A binder for this site on a bacterial pyridoxamine 5'-phosphate oxidase N-terminal domain-containing protein faced a surface of mixed chemistry. Aromatic rings, a methionine and a proline lay among charged side chains, glutamines and loop backbone, so the problem was to cover the nonpolar groups while leaving their polar neighbours with partners. All the complexes described here were modelled, and every outcome was predicted from them rather than measured.

The target's sequence was: MLEIDTNTEWGARVARRLRDETMIWLTTVSASGAPQPSAVWFLWYEGNVLIYSKPDMPKLRNIASNPAVALHFDGNGRGGDLVVISGKAELGPQTPPADEMPAYVEKYAPNIARNGWTAAQFAQMYSVALWVTPLRVRGH

The starting binder's sequence was: SESYLGRASEAARARYRRGVFRALADLLETRGQALSPALRRRLLALAERFRDARITQAQLRRRGREELERARGEPGVADFLEFFDRALDALETQ

Predicted structure:
Amino acid sequence: MLEIDTNTEWGARVARRLRDETMIWLTTVSASGAPQPSAVWFLWYEGNVLIYSKPDMPKLRNIASNPAVALHFDGNGRGGDLVVISGKAELGPQTPPADEMPAYVEKYAPNIARNGWTAAQFAQMYSVALWVTPLRVRGH
Amino acid sequence: SESYLGRASEAARARYRRGVFRALADLLETRGQALSPALRRRLLALAERFRDARITQAQLRRRGREELERARGEPGVADFLEFFDRALDALETQ
């Protein structure tokens, strides 16, 4: 199980970005070996990354055939402030719906409301949960 | 007969279609009060066709925008079009 060392400056920054940032890039690999990045909402939860998806998205098919994934945040545009996570993804069919995850609702309530939705509507549409187990974190 | 994975995927697709329908129906109720009754009925019918898998999401977006653009001079249409676009854009970005 990967631990992020919050006693270092960079590790503390990684932990804050995982908690506070609303978007991350998830790269999955297609059956033909093509890397496919997509921007996703996510929750850092108990040392793992929770993502809720619409059905039939490429990322869901990709992780079913190859669980190797990467996550990365936007950098500062000059090659700095980089965080890249290598991990293993799997579907989470026993995961509660998004509107029954209080930390997820708290994090995304402003964004959900801005789109004109209730949390229940979001959860009904984005009903497919997946989890990324981080294996390595790098960057600067 | 369908596989277990096929049935699970079908349930998620049906939930998604119902969720989009409810979001648009709710948007019509809360933000579409100024729209003519005829325009409201046509937009709701499009959402129902999507719920029932008779049209695709792209068709829902395109036909809904066409209806609203055709009526742009009518009361409330410009404002509702902004809400409509925002809701559909959000679905297309994730």
């Amino acid at each position: 199980m990967l631990e992020i060392d919050t006693n270092t400056e960079w590790g503390a920054r990684v932990a804050r970005r995982l908690r506070d940032e609303t978007m991350i890039w998830l790269t999955t690999v297609s059956a033909s070996g093509a890397p496919q990045p997509s921007a996703v909402w996510f929750l850092w939860y108990e040392g793992n990354v929770l993502i809720y998806s619409k059905p039939d998205m490429p990322k869901l098919r990709n992780i079913a055939s190859n669980p190797a994934v990467a996550l990365h945040f936007d950098g500062n545009g000059r090659g700095g402030d980089l965080v890249v996570i290598s991990g293993k993804a799997e579907l989470g069919p026993q995961t509660p719906p998004a509107d029954e995850m209080p930390a997820y609702v708290e994090k995304y309530a402003p964004n959900i409301a801005r789109n004109g939705w209730t949390a229940a509507q979001f959860a009904q549409m984005y009903s497919v949960a997946l989890w990324v187990t981080p294996l390595r974190v790098r960057g600067h | 007969s369908e596989s277990y994975l096929g049935r699970a995927s079908e349930a998620a697709r049906a939930r998604y279609r119902r969720g989009v329908f409810r979001a648009l129906a709710d948007l019509l109720e809360t933000r579409g009060q100024a729209l003519s009754p005829a325009l409201r009925r046509r937009l709701l019918a499009l959402a129902e066709r999507f719920r029932d898998a008779r049209i695709t999401q792209a068709q829902l977006r395109r036909r809904g925008r066409e209806e609203l653009e055709r009526a742009r001079g009518e009361p409330g249409v410009a404002d509702f079009l902004e809400f409509f676009d925002r809701a559909l854009d959000a679905l297309e970005t994730q």

The binder met the site mainly through two helices. In helix 1, A12, R13, R15, Y16 and V20 lay against the target's K54 to D56 loop, M125 and S127. In helix 4, R86, A90 and L91, followed by the terminal Q94, reached a patch that included the target's W41, N115, W117 and Y126. Each candidate was made from the current lead, the best design up to that point, and compared with it.

The first candidate carried R22->S in helix 1, and computed binding went up sharply. The arginine had only grazed the target's Q121 and Q124, whereas the serine rested against Q121 and hydrogen-bonded to it through both side chain and backbone. A short polar residue probably let the helix settle closer to that glutamine. This candidate became the current lead.

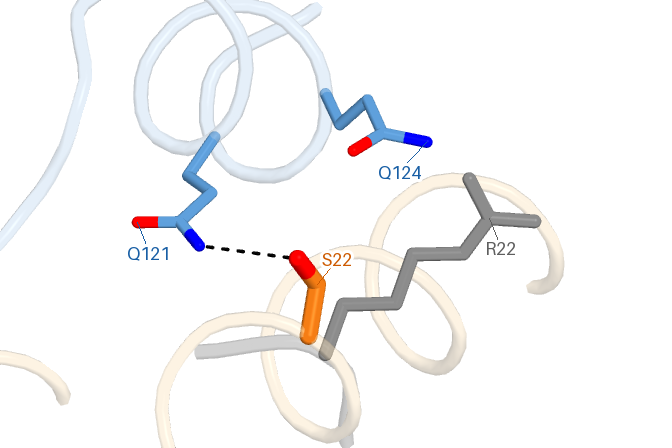
R22->S is shown near target Q121 and Q124, with the old side chain in gray, the new one in orange and the target's residues in blue. Throughout, dashed lines are the polar contacts of just the one model drawn; the text goes by what most predictions agree on, which may be fewer bonds.

The pair A12->K and A90->V was predicted to be severely damaging. The lysine kept the alanine's contact with target P55, reached V128 and hydrogen-bonded to the backbone of S127, while the valine still lay against target N115 and W117. However, binder R15 lost its hold on target S127, and binder S22 lost its backbone bond to target Q121. Either larger side chain could have shifted the fit.

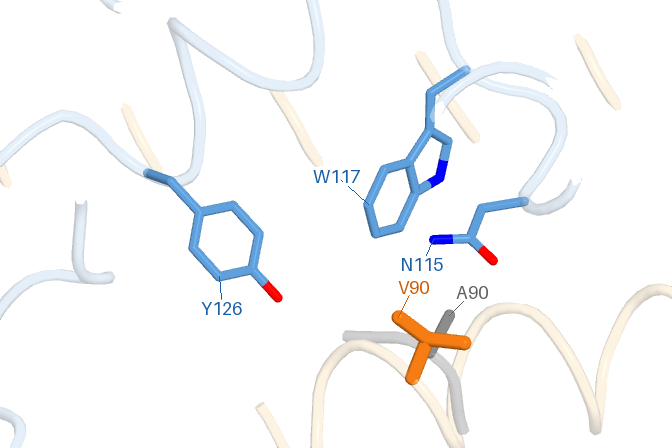
A90->V is shown with target N115, W117 and Y126.

With S1->Q and R13->D, computed binding went down steeply. Binder position 1 had no lasting contact in either form. R13, however, had lain against target P55 and D56 and formed a salt bridge with the latter, and the aspartate put a negative charge beside that same carboxylate. Repulsion was the likely cause, although the mutations were not separated. A new hydrogen bond from binder S9 to target D56 did not compensate.

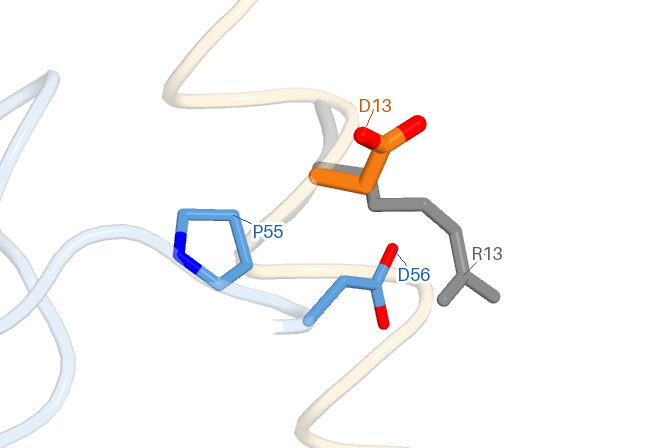
R13->D is shown with target P55 and D56.

A candidate combining Y16->M and E92->R was far inferior by the score. The tyrosine had spanned target K54, P55 and M125, while the glutamate had only brushed K54. The variant could not be placed reliably on the target, so its contacts were unknown. Removal of a broad ring and arrival of a positive charge near a lysine were both plausible causes.

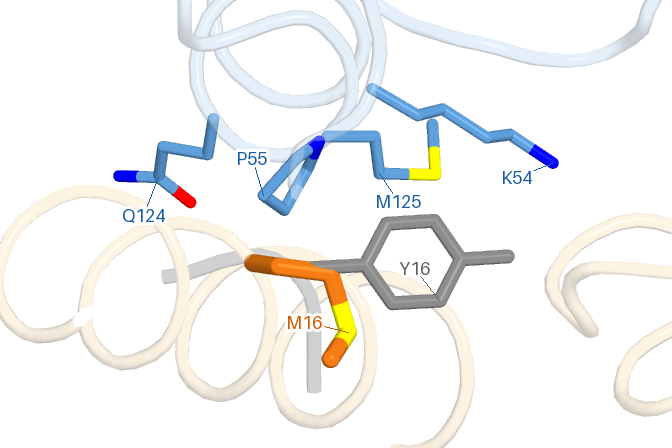
Y16->M is shown among target K54, P55, Q124 and M125.

The single mutation S22->Q was predicted to be strongly damaging. The serine's hydrogen bonds and close contact with target Q121 gave way to a glancing touch on Q121 and Q124, much as with the original arginine. Glutamine is well able to form hydrogen bonds, so its length seemed to be the obstacle.

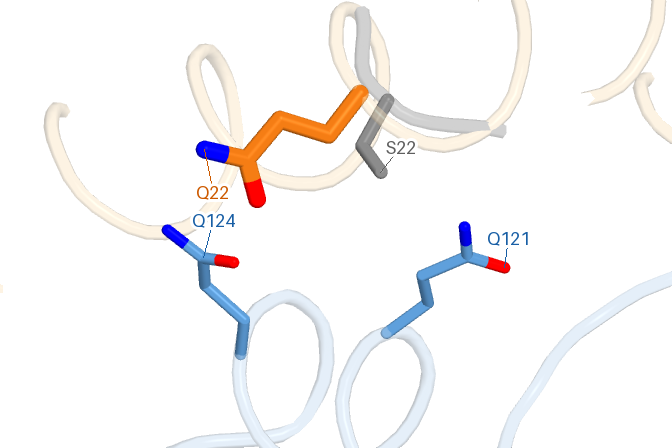
S22->Q is shown beside target Q121 and Q124.

S1->F together with S22->K also sent computed binding far down. The phenylalanine found no stable partner, and the lysine merely skimmed target Q121 and Q124, without the serine's bonds. Although the lysine was not tested alone, it fitted the pattern of arginine and glutamine: long side chains apparently suited this close approach poorly, whether charged or neutral.

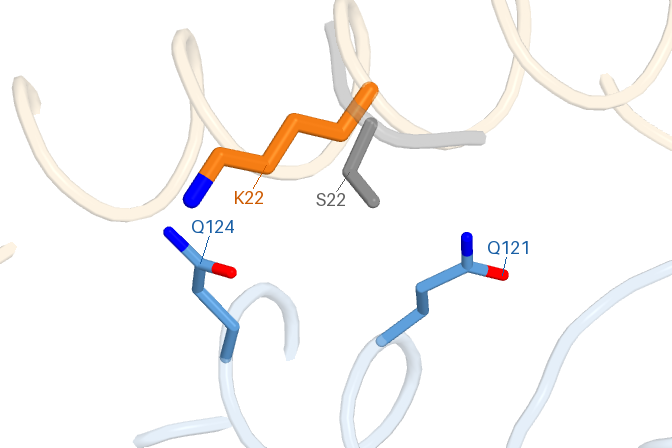
S22->K is shown beside target Q121 and Q124.

G19->Y, in helix 1, gave a greatly inferior candidate by the score. The glycine had been in faint contact with target Q121, Q124 and M125, and with tyrosine no dependable binding arrangement emerged. A glycine facing the target can matter for the space it leaves, and there was probably no room here for a ring.

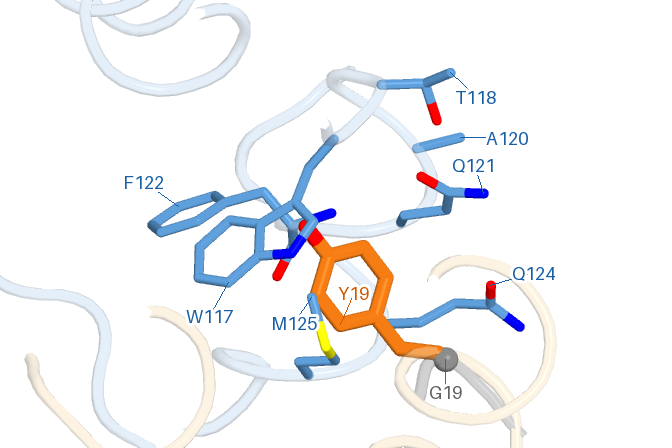
G19->Y, laid onto the earlier design's pose, is shown with target residues including W117, Q121, Q124 and M125.

The mutation R15->A was predicted to be highly damaging. The arginine had lain along target S127 and hydrogen-bonded to it, whereas the alanine variant's position on the target was uncertain. A methyl group has neither the reach nor the hydrogen-bond donors of arginine, which suggested that helix 1 had lost an anchor.

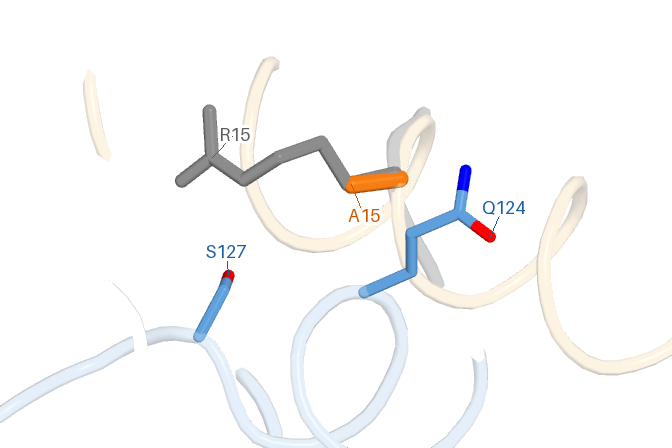
R15->A, superimposed on the earlier design's pose, is shown with target Q124 and S127.

When G19->S was tried, computed binding went down by a wide margin. The serine pressed against target Q124, which the glycine had scarcely reached, and binder L5 and A23 gained contacts. Meanwhile binder R15 let go of target S127, and binder S22 lost its backbone bond to target Q121. Even a small side chain here seemed to reseat the helix, and the added contacts did not repay the losses.

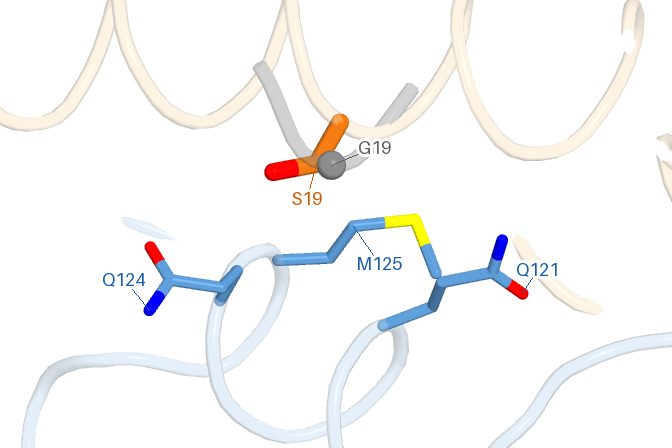
G19->S is shown with target Q121, Q124 and M125.

The candidate bearing G19->R and T93->D was far inferior by the score. No trustworthy model of its complex was obtained. Binder T93 had made no consistent contact, and the tyrosine and serine results pointed to crowding at position 19, though a contribution from the aspartate could not be excluded.

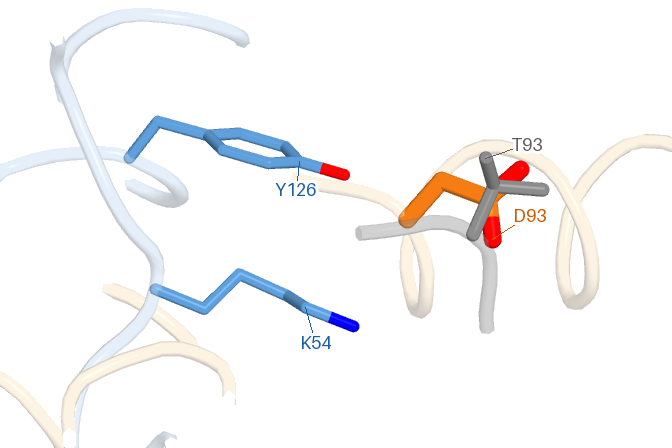
T93->D, laid onto the earlier design's pose, is shown with target K54 and Y126.

The combination of A12->L and L88->F was predicted to be advantageous. The leucine lay on target P55, as the alanine had, and binder position 88 had no lasting target contact before or after. Elsewhere, binder R86 met target R114, binder L91 met target Y126, and binder Q94 hydrogen-bonded to the backbone of target W41. Some helix 1 contacts lapsed, including the hydrogen bond from R15 to target S127. Leucine may have covered the proline better, or phenylalanine may have adjusted helix 4, but neither could be credited alone. Both were carried forward in the current lead.

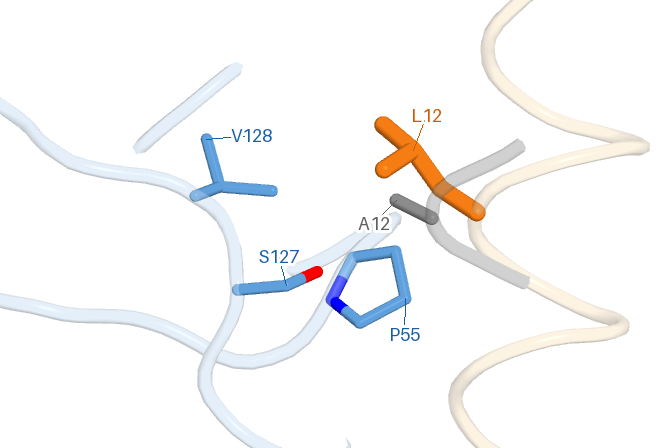
A12->L is shown with target P55, S127 and V128.

With R86->E in helix 4, computed binding went down sharply. The arginine had rested against target R114, and the glutamate held no stable contact at all. Simple charge pairing would have favored an acid near an arginine, so the interaction probably depended more on the reach and shape of the side chain.

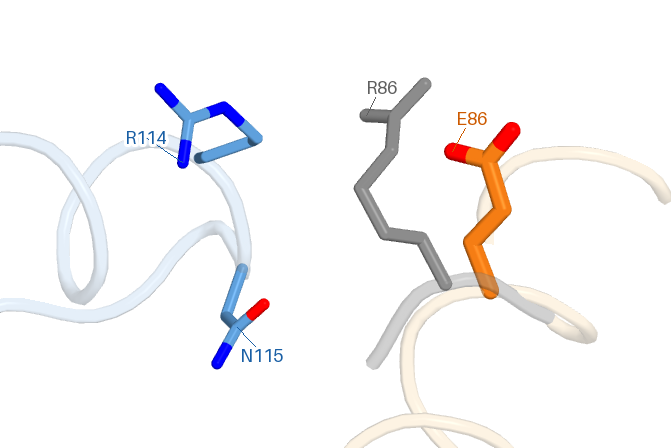
R86->E is shown near target R114 and N115.

R15->L with E92->D was inferior by the score. In the current lead, R15 lay against target Q124 and S127 and donated a hydrogen bond to the Q124 backbone, and leucine kept only the packing against Q124. The shorter acid at position 92 lost a faint contact with target K54, and binder Q94 lost its bond to target W41. Polar contacts thus lapsed in both parts of the interface, and either mutation could have been responsible.

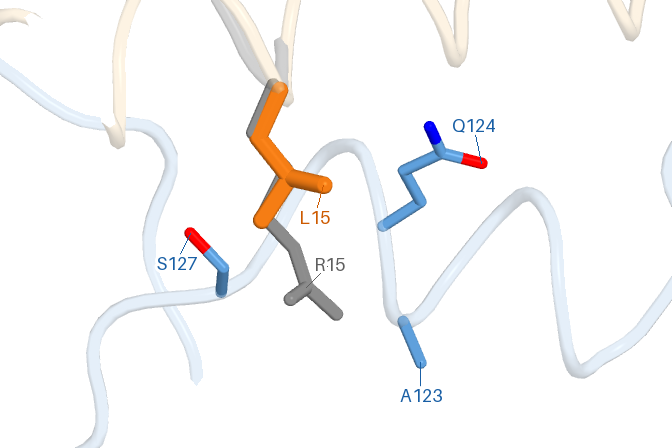
R15->L is shown with target A123, Q124 and S127.

On its own, Y16->A was predicted to be very damaging. Alanine still touched target P55 and M125 but no longer reached K54, and neighbouring binder R15 slipped off target S127. In keeping with the earlier methionine variant, this suggested that the broad aromatic ring filled the space between those target residues as smaller side chains could not.

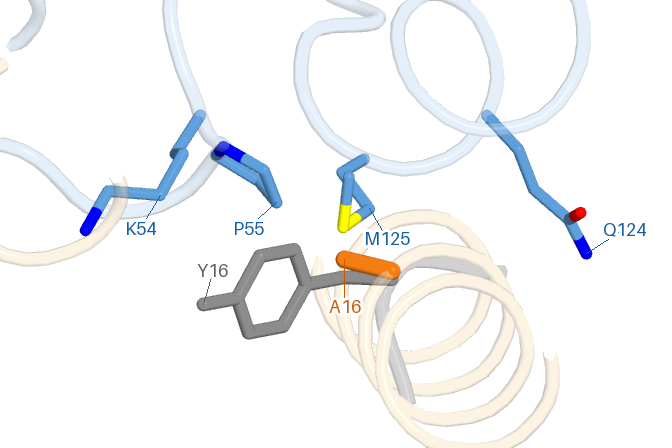
Y16->A is shown among target K54, P55, Q124 and M125.

The mutation L27->N made computed binding go up. The leucine, in helix 1, had no regular partner on the target, whereas the asparagine hydrogen-bonded to the backbone of target G116, and binder F83 came to rest on the same glycine. Glycine leaves its backbone unusually accessible, which probably suited a small amide. This candidate became the current lead.

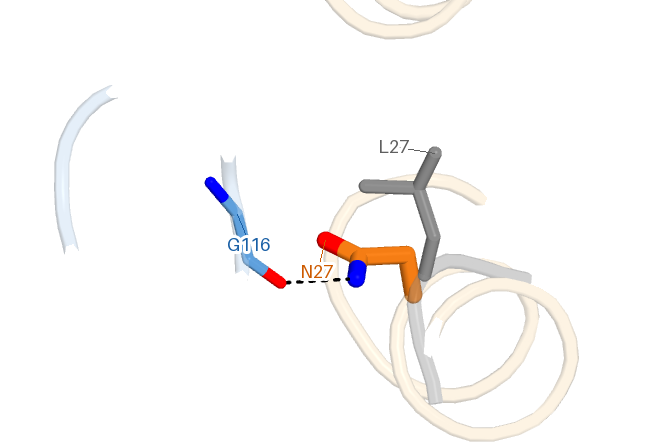
L27->N is shown beside target G116.

Binder L91->K, in helix 4, was predicted to be damaging. The leucine had nestled against target W117, M125 and Y126 while its backbone hydrogen-bonded to target K54. The lysine only grazed Y126, and binder Q94 lost its bonds to target W41 and K54 along with its packing against Y126. A charged side chain was presumably a poor match for this nonpolar cluster and loosened the end of the chain.

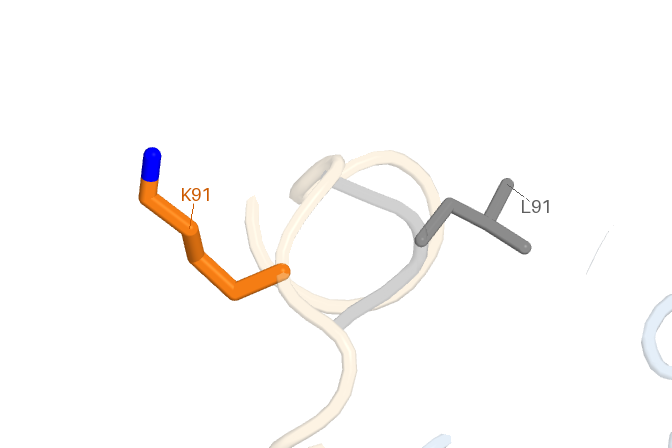
Binder L91->K is shown with the old binder laid onto the new pose and no target residue close enough to be drawn.

The pair L5->V and A87->Y was predicted to be tolerated, with little net change. The valine gave up the leucine's contact with the target's own L91, while the tyrosine settled on target W117, which the alanine had hardly touched. Other contacts shifted both ways, including loss of the backbone bond from binder S22 to target Q121. Gains and losses may have cancelled, and neither mutation was kept.

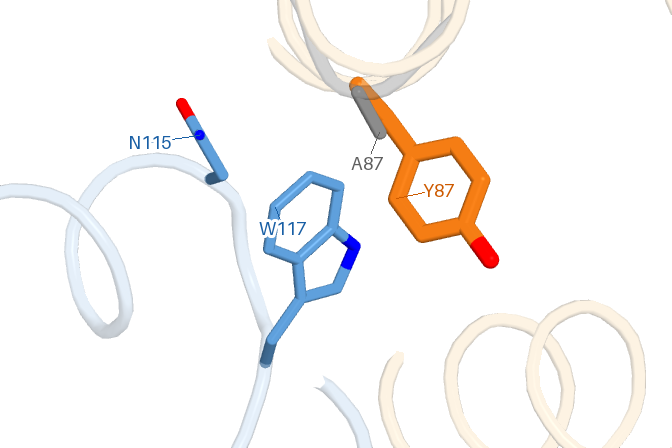
A87->Y is shown with target N115 and W117.

R86->K left computed binding about level. Lysine preserved the packing against target R114 but not the arginine's hydrogen bond to its backbone. Set beside the glutamate result, this suggested that a long, positively charged side chain mattered more than that particular bond. The current lead retained arginine.

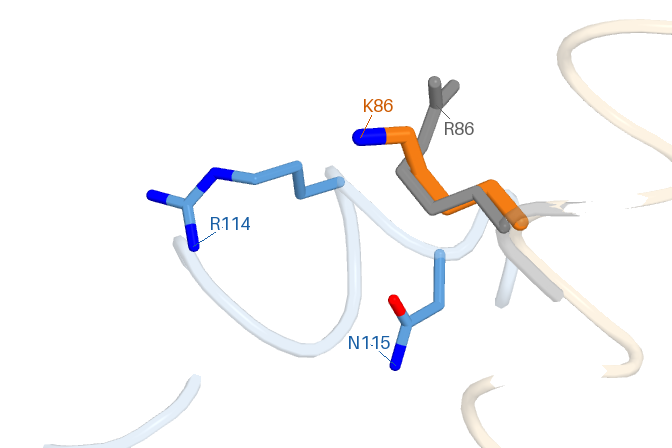
R86->K is shown near target R114 and N115.

The candidate with D26->S, in helix 1, was roughly equivalent by the score. Aspartate and serine each hydrogen-bonded to target Q121, so a short polar group appeared sufficient, with or without a charge. The mutation was not carried forward.

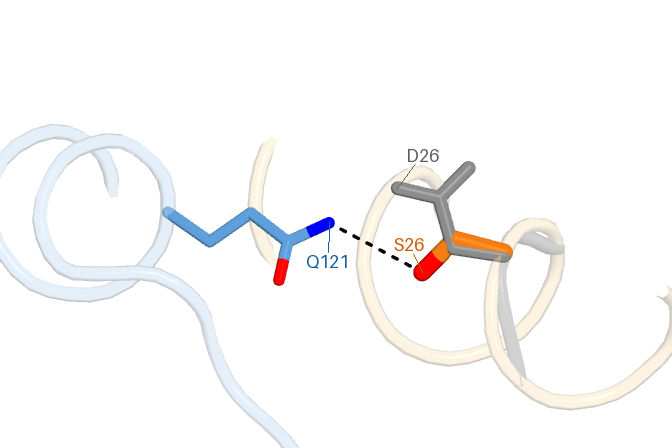
D26->S is shown beside target Q121.

The best design overall was therefore the one holding R22->S, A12->L, L88->F and L27->N. Its predicted binding was far above that of the start, and its interface was modelled with confidence.

Its sequence was: SESYLGRASEALRARYRRGVFSALADNLETRGQALSPALRRRLLALAERFRDARITQAQLRRRGREELERARGEPGVADFLEFFDRAFDALETQ

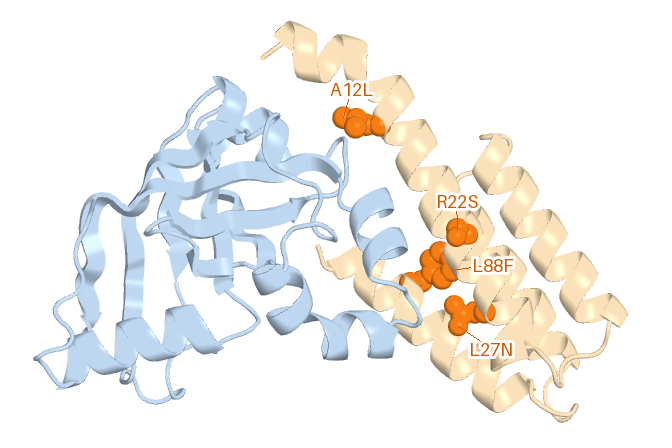
The whole final complex is shown with the target in pale blue, the binder in pale orange and the side chains that differ from the start as orange spheres.

Taken together, the predictions favored a binder with a nonpolar centre and short polar contacts beside it. The centre called for a broad aromatic ring at binder position 16, across target K54, P55 and M125, and a hydrophobic residue such as leucine at binder position 91, against target W117, M125 and Y126. Where helix 1 passed the target's Q121, the models preferred glycine at 19 and serine at 22 and accepted aspartate or serine at 26, while asparagine at 27 reached the backbone of target G116. Leucine at binder position 12 and phenylalanine at 88 were favored as a pair.

Around these, the predictions favored long basic side chains on the binder: arginine at 13 opposite target D56, arginine at 15 along target Q124 and S127, and arginine or lysine at 86 against target R114. The binder changes they disfavored were added bulk at 19, long side chains at 22, trimming at 15 or 16, acids at 13 or 86, and a charge in place of the leucine at 91.